Engineer: The surface this antibody Fv covers is mostly beta strand, with adjoining loops and acidic residues on helices. It belongs to the aldehyde-activating protein of Bdellovibrio bacteriovorus.

Target: MKILKGSCHCKNIEVEVGIETDPANLQPRSCDCDFCVKHHAAYVSDPRGFLKIQYKSESLLGLYKQGTGTADFIFCQNCGILVGVIYKTPATIYGAVHSHILEANFQEEVTVSPKKLDKQAKTQRWEEVWFPDVMLGP

Starting Fv: VH: EVKLVESGGGLGQPGGSLRLSCATSGFFFHWTAMNWARQPPGKALEWLGFIDIDNGIDTTEYSASVKGRFTISRDNSQGILYLQMNTLRAEDSATYYCARIYDSPDNYWGQGTSVTVSS VL: DVLMTQTPLSLPVSLGDQASISCRFSQSLLHSNGNNHLEWYLQKSGQSPKLLIYKASNRNSGVPDRFSGSGSGTDFTLKISRVEAEDLGVYYCFQLYDTPFTFGGGTKLEIK

Backbone model:
């Protein structure tokens, strides 16, 4: 398992990911929805890995919902950097991380169009593709 | 640091009520699913229910043993989880725990608060 | 509801022994993503439960590698390769695949 680290610009939110796939073989997914285009956002995840999101205080952790309101985008409330996206069930937190905040070299990004999926197909895909071990805390 | 602290335990009467509190800090409380569990003296742990936000609205689920008698609620501005226990029975005597439970290392339990219902 | 049986209820051991605890379920805990939604806890006397294993086989942070979880679907096993004094207590499996979530009946690991 490879460990990658990253943070928002002011370092109030730090991330650590564990991935089984070599970063050089991962293609970040560039989302073409309006919100993600405005952020130039692309995401990485590994269903065999983990995502740890640490924040200095809960007031610095911003959550934003858009569209159907099914997932939460995570950003730093101080510096405005988009960190990632999470989706939860009562028993599991799933997530993906904004590839540009990670200190790693990835393959060329691939464009994806999640907006073409209905809510059930989106959540099913997230449960299969995103990190299934997400820790969100101080 | 994540902290969960239960309070409000004590002696209750059959048919009476008690309200337990769980003071929390160190995590994004409103977003989190929160659980109650209990353990009668010398017996196994029992999950009682949870409260979780779904489409902007708190929803609850309960075990059959307490459904209709106990109510889980929370005050998101104060970060406090509640268990309202009505129509108490002797079998409700137990240590009660609040917990943040996900199938991951994101798993935290309070120290527990003791409830005794006199027969 | 998901029915389960945890065995044995009592497991007397000598220090250094291997120990094995089983949980069996009336339905599969296997999600389509390949994860089994089963946890193992240890509760020492007078303490809160502590998570040992999540998703059937993943050790929580700080859990010694002498603890291992295995199994999939309906049958799961927790093994302790060399029991130490700090391992004594009551072990619980816990399913969080479907509500109501349920604990096993517990296994007391004690010195014979």
């Amino acid at each position: 398992m490879k460990i990658l680290k990253g943070s928002c610009h002011c370092k109030n939110i730090e991330v650590e990911v564990g991935i089984e796939t070599d970063p050089a073989n991962l293609q970040p997914r560039s989302c073409d929805c309006d919100f993600c285009v405005k952020h130039h956002a692309a995401y990485v995840s590994d269903p065999r890995g983990f995502l740890k999101i640490q924040y200095k205080s809960e007031s610095l952790l911003g959550l934003y919902k858009q569209g159907t309101g099914t997932a939460d985008f995570i950003f730093c409330q101080n510096c405005g950097i988009l960190v990632g996206v999470i989706y939860k069930t009562p028993a599991t937190i799933y997530g993906a991380v904004h590839s540009h905040i990670l200190e790693a070299n990835f393959q060329e990004e691939v464009t994806v169009s999640p907006k073409k999926l209905d809510k059930q197909a989106k959540t099913q895909r997230w449960e299969e593709v995103w990190f299934p071990d997400v820790m969100l805390g101080p | 640091e994540v902290k969960l602290v239960e309070s409000g335990g004590g002696l209750g009467q059959p048919g009476g009520s008690l309200r337990l509190s769980c003071a929390t800090s160190g995590f994004f409380f409103h977003w989190t699913a929160m659980n109650w569990a209990r353990q009668p003296p010398g017996k196994a742990l029992e999950w009682l229910g949870f409260i979780d936000i779904d489409n902007g609205i708190d929803t609850t689920e309960y075990s059959a043993s307490v459904k209709g008698r106990f109510t889980i609620s929370r005050d998101n501005s104060q970060g406090i989880l509640y268990l309202q226990m009505n129509t108490l029975r002797a079998e409700d005597s137990a240590t009660y725990y609040c917990a943040r439970i996900y199938d991951s290392p994101d798993n935290y339990w309070g120290q527990g608060t003791s409830v005794t219902v006199s027969s | 509801d998901v029915l389960m049986t945890q065995t044995p209820l009592s497991l007397p051991v000598s220090l250094g022994d291997q120990a094995s605890i089983s949980c069996r379920f009336s339905q599969s805990l296997l999600h389509s993503n390949g994860n089994n939604h089963l946890e193992w806890y240890l509760q020492k006397s007078g303490q809160s439960p502590k998570l040992l294993i999540y998703k059937a086989s993943n050790r929580n942070s700080g859990v010694p590698d002498r603890f291992s979880g295995s199994g999939s679907g309906t049958d799961f096993t927790l093994k302790i390769s060399r029991v130490e004094a700090e391992d004594l207590g009551v072990y619980y499996c816990f399913q969080l695949y479907d509500t109501p979530f349920t604990f096993g009946g517990g296994t007391k690991l004690e010195i014979k």

How do they meet?

Analyst: Every structure and outcome here is a computed prediction about the interface, and none is measured. Numbering runs sequentially along each chain; binder residues are marked VH or VL, and unmarked ones are the target's. VH covers a hydrophobic patch formed by L61, L63, I86, I93 and L136, along with K88 and the P90 loop. VL reaches E127, E128 and D133.

Engineer: What does VH F27→N/F50→Y/S104→T/D106→N do? VH F27's backbone hydrogen-bonds to E58, VH F50 rests on P90, and the other two only graze the target.

Analyst: This mutant scores below its parent, the starting design. The pose shifts: VH N27 adds S59, VH T104 meets M135 and VH N106 bonds to Y55, but VH Y50 nearly leaves P90 and VH I53 loses its bond to K88. Those losses may outweigh the gains.

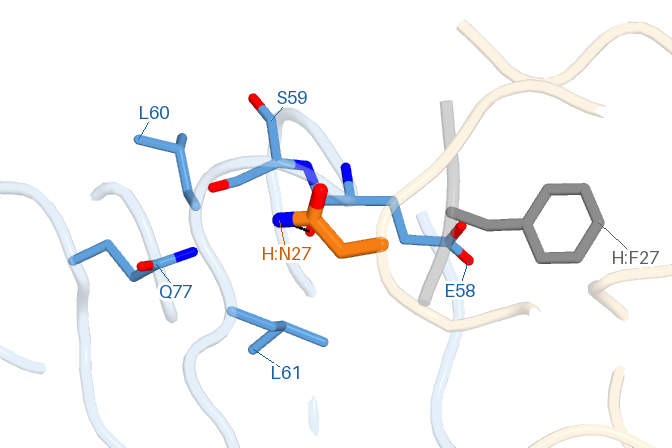
VH F27→N near E58 and S59, the old binder laid onto the new pose, with the old side chain gray, the new orange and target residues blue. The close-ups each come from a single predicted structure, whose polar contacts are dashed; the text counts only contacts that most of the models share.

Engineer: VH D52 forms a salt bridge with K88, and VH Y102 lies along P90 through I93. What about VH D52→R/Y102→K?

Analyst: Predicted affinity is far lower, and no reliable pose emerges. Arginine might repel K88, but the two replacements cannot be judged separately.

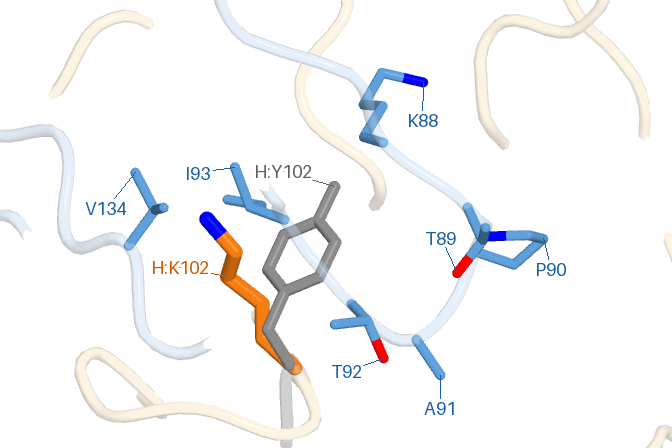
VH Y102→K near P90 and I93, laid onto the parent's pose.

Engineer: And VH W31→H/VL S32→D? The tryptophan touches L63, I86, K88, I93 and L136 and hydrogen-bonds to D72; the serine bonds to Q124 and E128.

Analyst: It is predicted to bind worse. VH H31 keeps only L63 and a backbone bond to K88, while VL D32 just brushes Q124. The smaller ring probably covers the patch poorly, and aspartate may sit uneasily near the glutamates.

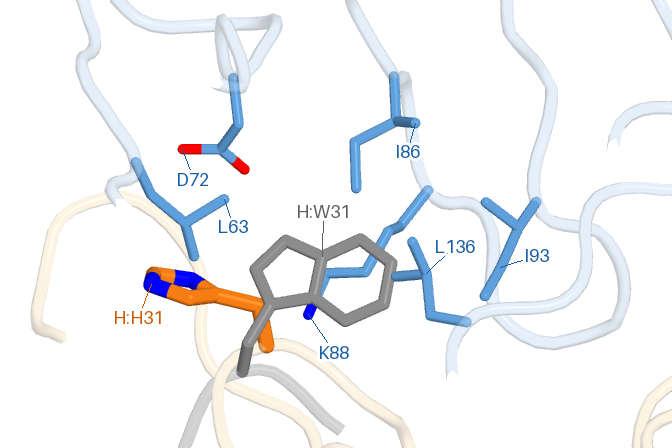
VH W31→H with L63, I86 and I93.

Engineer: VH D103 pairs backbones with A91, while VL N33 bonds to the E127 backbone and touches E128. How does VH D103→N/VL N33→D fare?

Analyst: The predicted effect is positive, and this becomes the parent. VH N103 keeps the backbone pairing; VL D33 hydrogen-bonds to Y94 and lies against Y94 and E127. A carboxylate is a good acceptor for a tyrosine hydroxyl, which may explain the gain, though neither replacement is isolated.

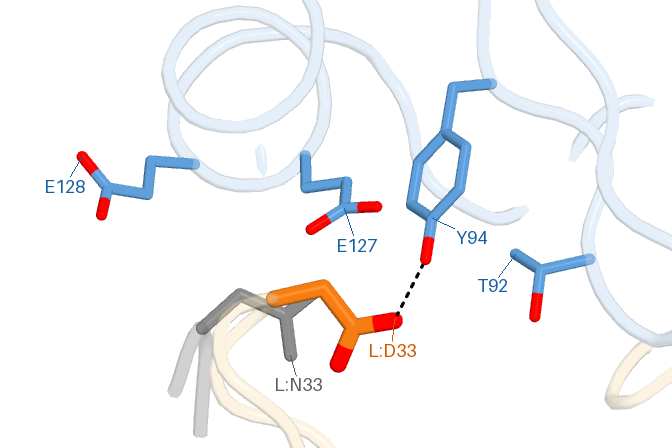
VL N33→D with Y94, E127 and E128.

Engineer: What of VH Y102→N/VL K55→I? The tyrosine covers P90 through I93, and the lysine bonds to the P132 backbone.

Analyst: That scores far below the parent. Without a trustworthy pose, the contacts cannot say why.

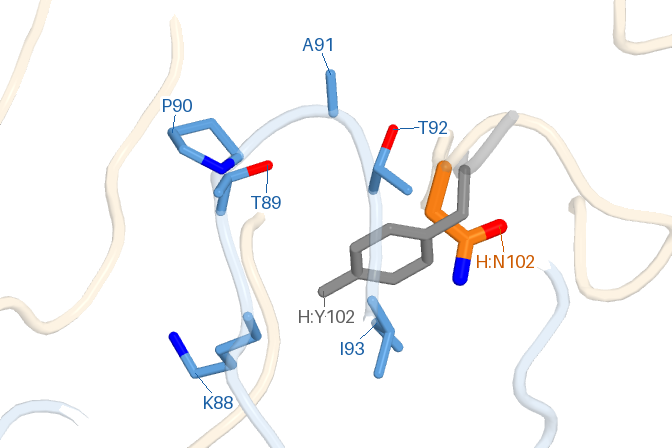
VH Y102→N beside P90, A91 and I93.

Engineer: VH A33 touches P90. What happens with VH A33→V alone?

Analyst: Predicted affinity is higher, so valine is carried forward. It reaches both K88 and P90, plausibly filling space that alanine leaves open. Elsewhere, VH D54 gains a salt bridge with K65 while nearing the like-charged D72, and VL F101 meets P90, although backbone bonds to K88 and A91 go. Some of the benefit may therefore be indirect.

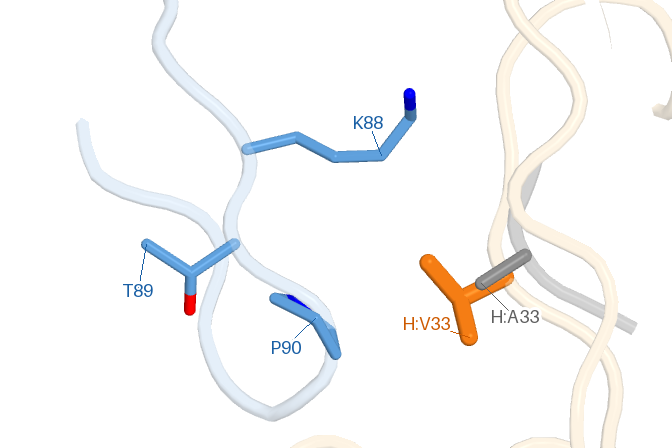
VH A33→V beside K88 and P90.

Engineer: Consider VH W31→Y/T32→Y/I53→T/Y102→S. VH W31 spans the hydrophobic patch, VH T32 grazes K88, VH I53 makes a backbone bond to K88, and VH Y102 covers A91 through I93.

Analyst: This mutant is predicted to bind better and becomes the parent. VH Y31 contacts I86, K88, I93 and L136, and VH Y32 lies on I93 and L136, bonding to the latter's backbone. VH T53 keeps the K88 bond, while VH S102 hardly reaches A91. Neighbouring rings may cover the patch better than one large ring, though all four replacements share the result. Tyrosine at VH 102 is evidently dispensable in this setting.

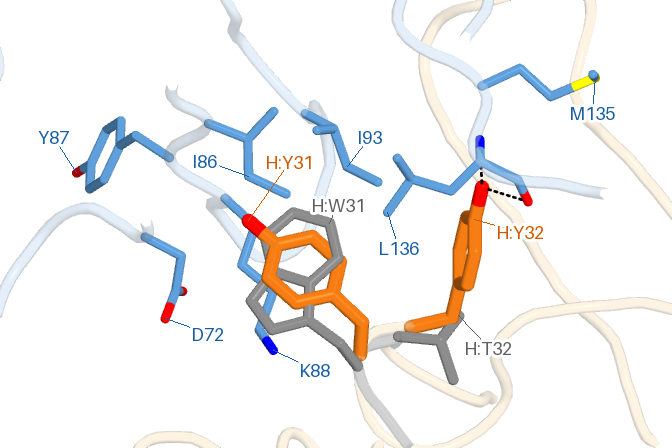
VH W31→Y/T32→Y with I86, I93 and L136.

Engineer: What about VH Y31→W with VL D33→N/H37→Y/D98→E? VH Y31 sits on the patch, VL D33 bonds to Y94, VL H37 skims A91, T92 and Y94, and VL D98 has no lasting contact.

Analyst: The predicted effect is negative. VH W31 gains L63 and D72 but loses L136, and VL N33 leaves Y94. VL Y37 bonds to T92 and Y94, and VL E98 stays free. The new bonds may not repay the thinner cover on L136, which VH F28 also loses.

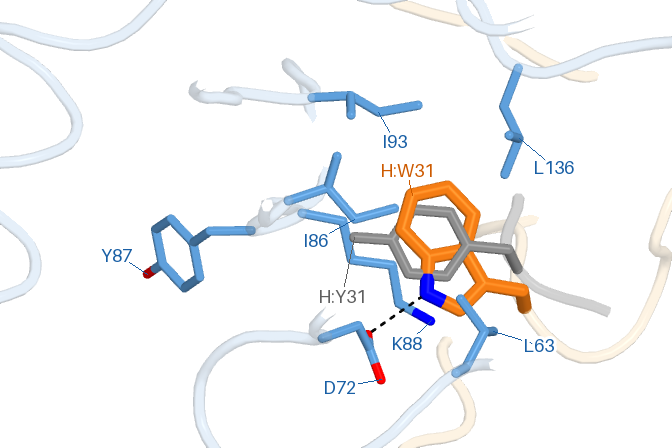
VH Y31→W with L63, D72 and L136.

Engineer: VL S32 hydrogen-bonds to E127, and VL D33 to Y94. How does VL S32→H/D33→M compare?

Analyst: It scores below the parent. VL H32 leans on Q124, E127 and E128, and VL M33 on P47 and E128. Trading hydrogen bonds for bulk probably suits this polar area poorly.

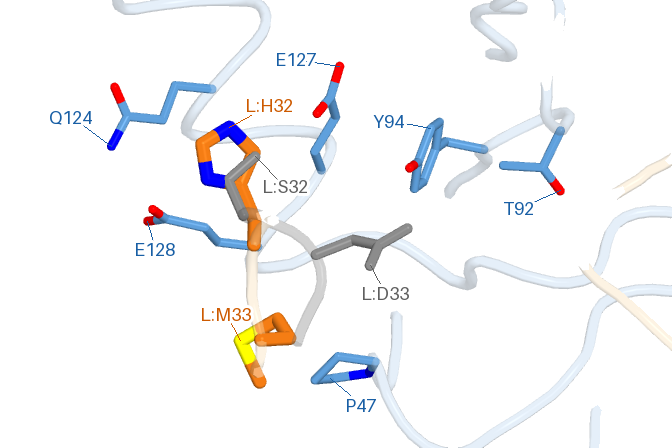
VL S32→H/D33→M with Y94, E127 and E128.

Engineer: And VH F27→K/VL D33→S? The phenylalanine now only skims Y55, E58 and L136; the aspartate engages Y94 and E127.

Analyst: Predicted affinity is much lower. VH K27 touches E58 and makes a backbone bond to it, without a salt bridge. VL S33 keeps E127 but not Y94, perhaps being too short, although the lysine could also be costly.

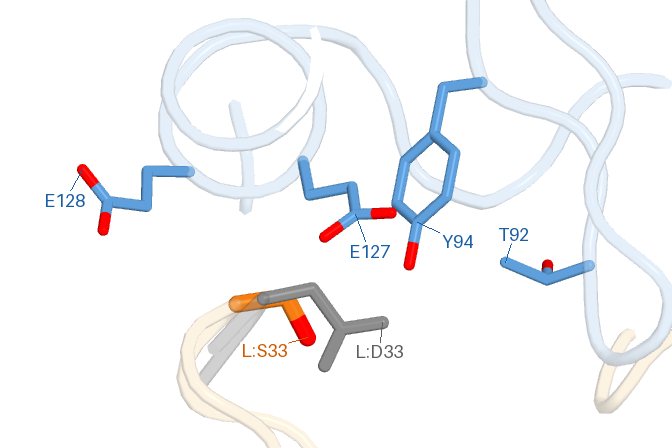
VL D33→S near Y94 and E127.

Engineer: VH D58 has no stable contact, and VL H31 rests against E127. What comes of VH D58→V/VL H31→R?

Analyst: Predicted affinity is about the same, so the parent stays. VH V58 remains unengaged, and VL R31 forms a salt bridge with E127. The cost of stripping water from those charges may cancel their attraction.

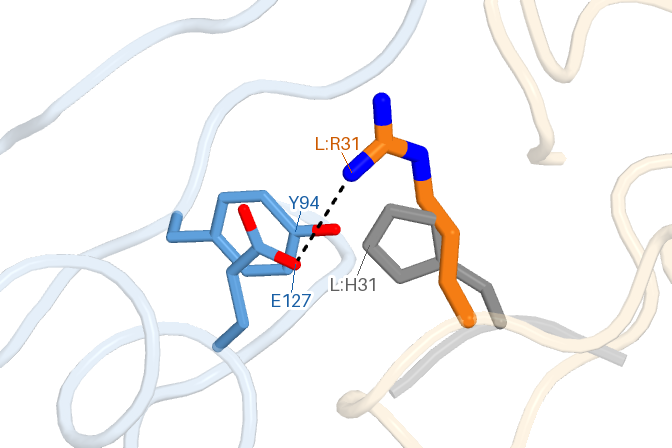
VL H31→R with Y94 and E127.

Engineer: Take VH Y31→W/Y32→T/V33→A/T53→V. The tyrosines share I93 and L136, the valine touches P90, and the threonine has the backbone bond to K88.

Analyst: That is predicted to bind far worse. VH W31 holds only L63 and a backbone bond to K88, VH T32 disengages, VH A33 stays on P90, and VH V53 scarcely reaches K88. Uncovering I93 and L136 is a likely cause.

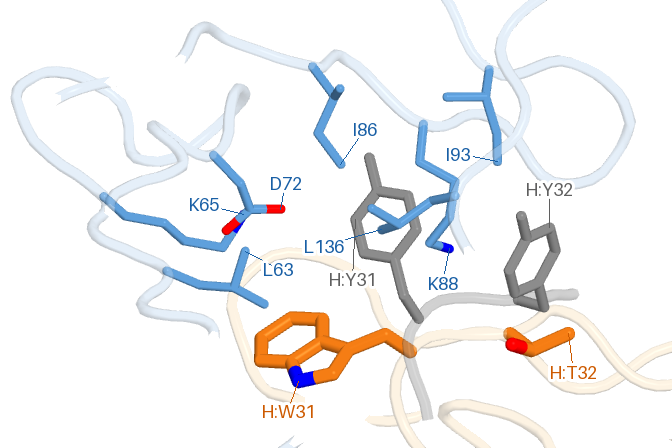
VH Y31→W/Y32→T with L63, I93 and L136.

Engineer: What about just VH Y32→T/V33→A, changing the ring on I93 and L136 and the valine on P90?

Analyst: It scores below the parent, though less severely. VH T32 again loses contact and VH A33 keeps P90, while VH Y31 trades L136 for L63 and D72. The comparison suggests that shrinking this pair is costly, and that the other two replacements together add harm.

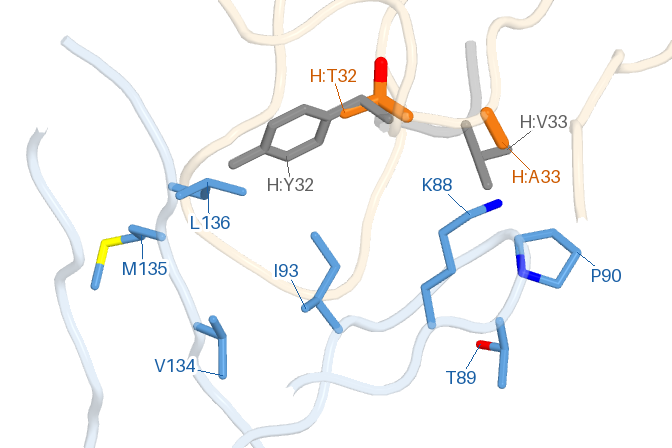
VH Y32→T/V33→A with P90, I93 and L136.

Engineer: How does VH F28→V/Y32→W/D106→M with VL L96→F do? VH F28 contacts Y55, E58, L61, L63 and L136, and VH Y32 covers I93 and L136. VH D106 touches M135, and VL L96 touches A91.

Analyst: The predicted effect is strongly negative. VH V28 retains only E58. VH W32, VH M106 and VL F96 keep their predecessors' packing partners, the methionine adding L136, but VH Y31 loses I93 and L136. Removing the phenyl ring probably hurts, and the tryptophan may crowd its neighbour.

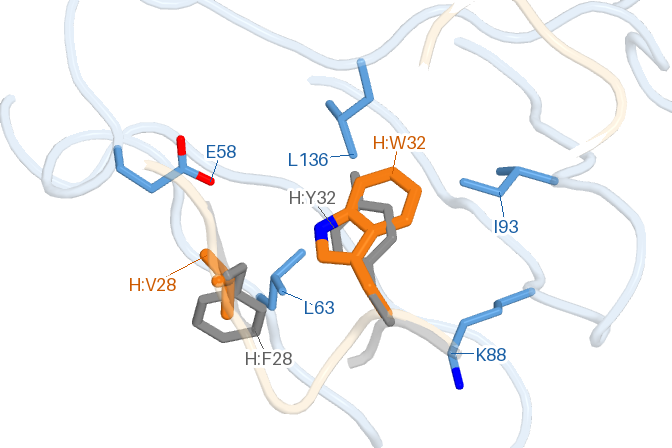
VH F28→V/Y32→W near E58, I93 and L136, the old binder laid onto the new pose.

Engineer: And VH F28→N/VL D33→W, replacing the ring on Y55 and the leucines, and the aspartate bonded to Y94?

Analyst: It is predicted to bind much worse. There is no dependable pose, so lost hydrophobic packing and crowding near Y94 are only guesses.

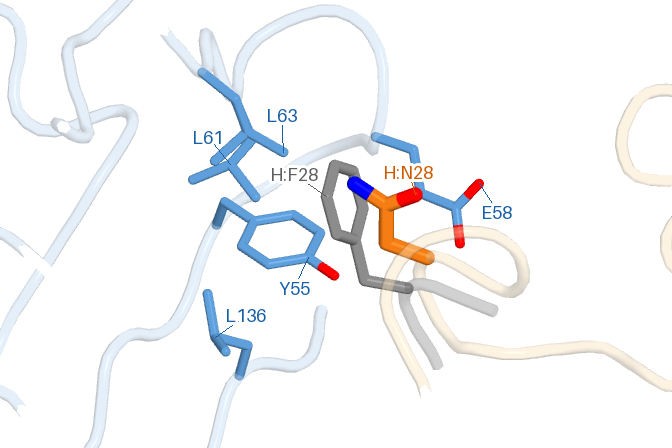
VH F28→N with Y55, L61 and L63.

Engineer: VH Y32 lies on I93 and L136 and bonds to the L136 backbone. What does VH Y32→F do?

Analyst: It scores about level with the parent, which is retained. VH F32 covers the same residues without the hydrogen bond, suggesting that the ring matters more than the hydroxyl.

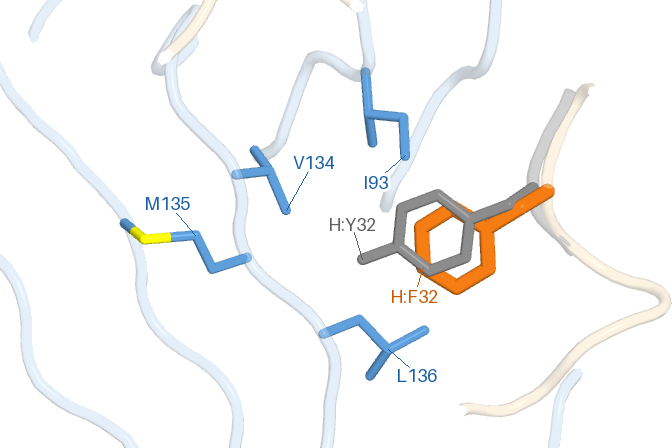
VH Y32→F beside I93 and L136.

Engineer: What about VH Y31→F/Y32→K/V33→L/S104→Q? The tyrosines cover the patch, the valine meets P90, and the serine grazes D133.

Analyst: Predicted affinity is far lower. VH F31 sits on L61, L63 and L136, and VH K32 only brushes L136. VH L33 keeps P90 and VH Q104 bonds to D133, but backbone bonds to K88 disappear. Lysine is probably a poor substitute for a ring on this nonpolar surface, though the other replacements may contribute.

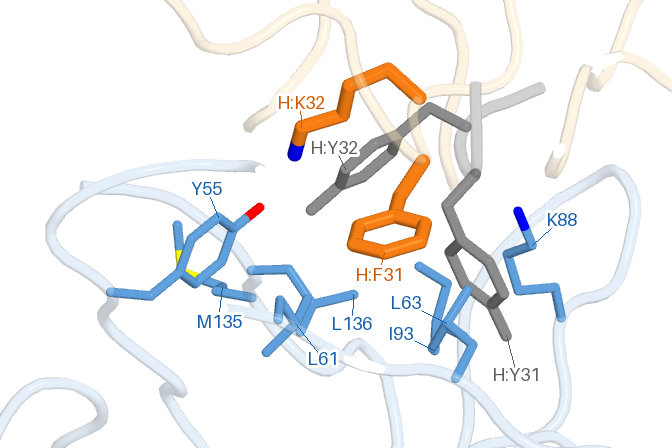
VH Y31→F/Y32→K with L63, I93 and L136.

Engineer: Which design comes out best?

Analyst: The one carrying VH W31→Y/T32→Y/A33→V/I53→T/Y102→S/D103→N and VL N33→D. It is predicted to bind far better than the start, with a confidently modelled interface.

Its sequence: VH: EVKLVESGGGLGQPGGSLRLSCATSGFFFHYYVMNWARQPPGKALEWLGFIDTDNGIDTTEYSASVKGRFTISRDNSQGILYLQMNTLRAEDSATYYCARISNSPDNYWGQGTSVTVSS VL: DVLMTQTPLSLPVSLGDQASISCRFSQSLLHSDGNNHLEWYLQKSGQSPKLLIYKASNRNSGVPDRFSGSGSGTDFTLKISRVEAEDLGVYYCFQLYDTPFTFGGGTKLEIK

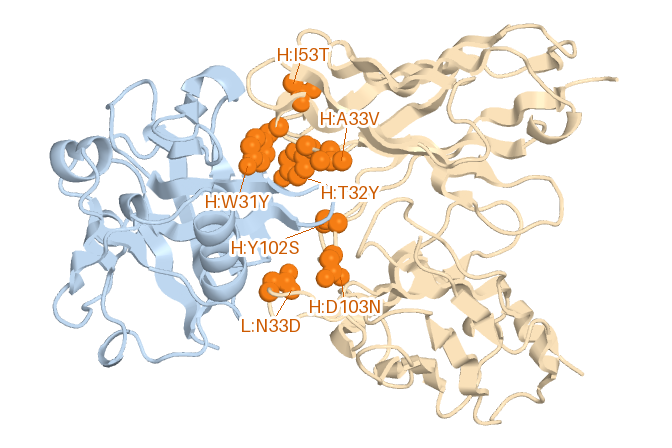
The whole final complex, target pale blue and binder pale orange, with side chains that differ from the start as orange spheres.

Engineer: So what does this target want from a binder?

Analyst: The predictions favor aromatic rings across the hydrophobic patch: phenylalanine at VH 28 against Y55 and the leucines, tyrosine at VH 31 over I86 and I93, and tyrosine or phenylalanine at VH 32 on I93 and L136. Valine at VH 33, beside P90, is the only gain traced to a single replacement.

Around that core they favor polar partners: VH D52 and VH D54 for K88 and K65, backbone bonds to K88 and A91, VL S32 for E127, and VL D33 for Y94.

They argue against shrinking those rings, putting positive charge at VH 32 or VH 52, or giving up VL D33, though each warning rests on combined replacements. Extra hydrogen bonds or salt bridges at the rim do not reliably raise predicted affinity, so keeping the hydrophobic patch covered comes first.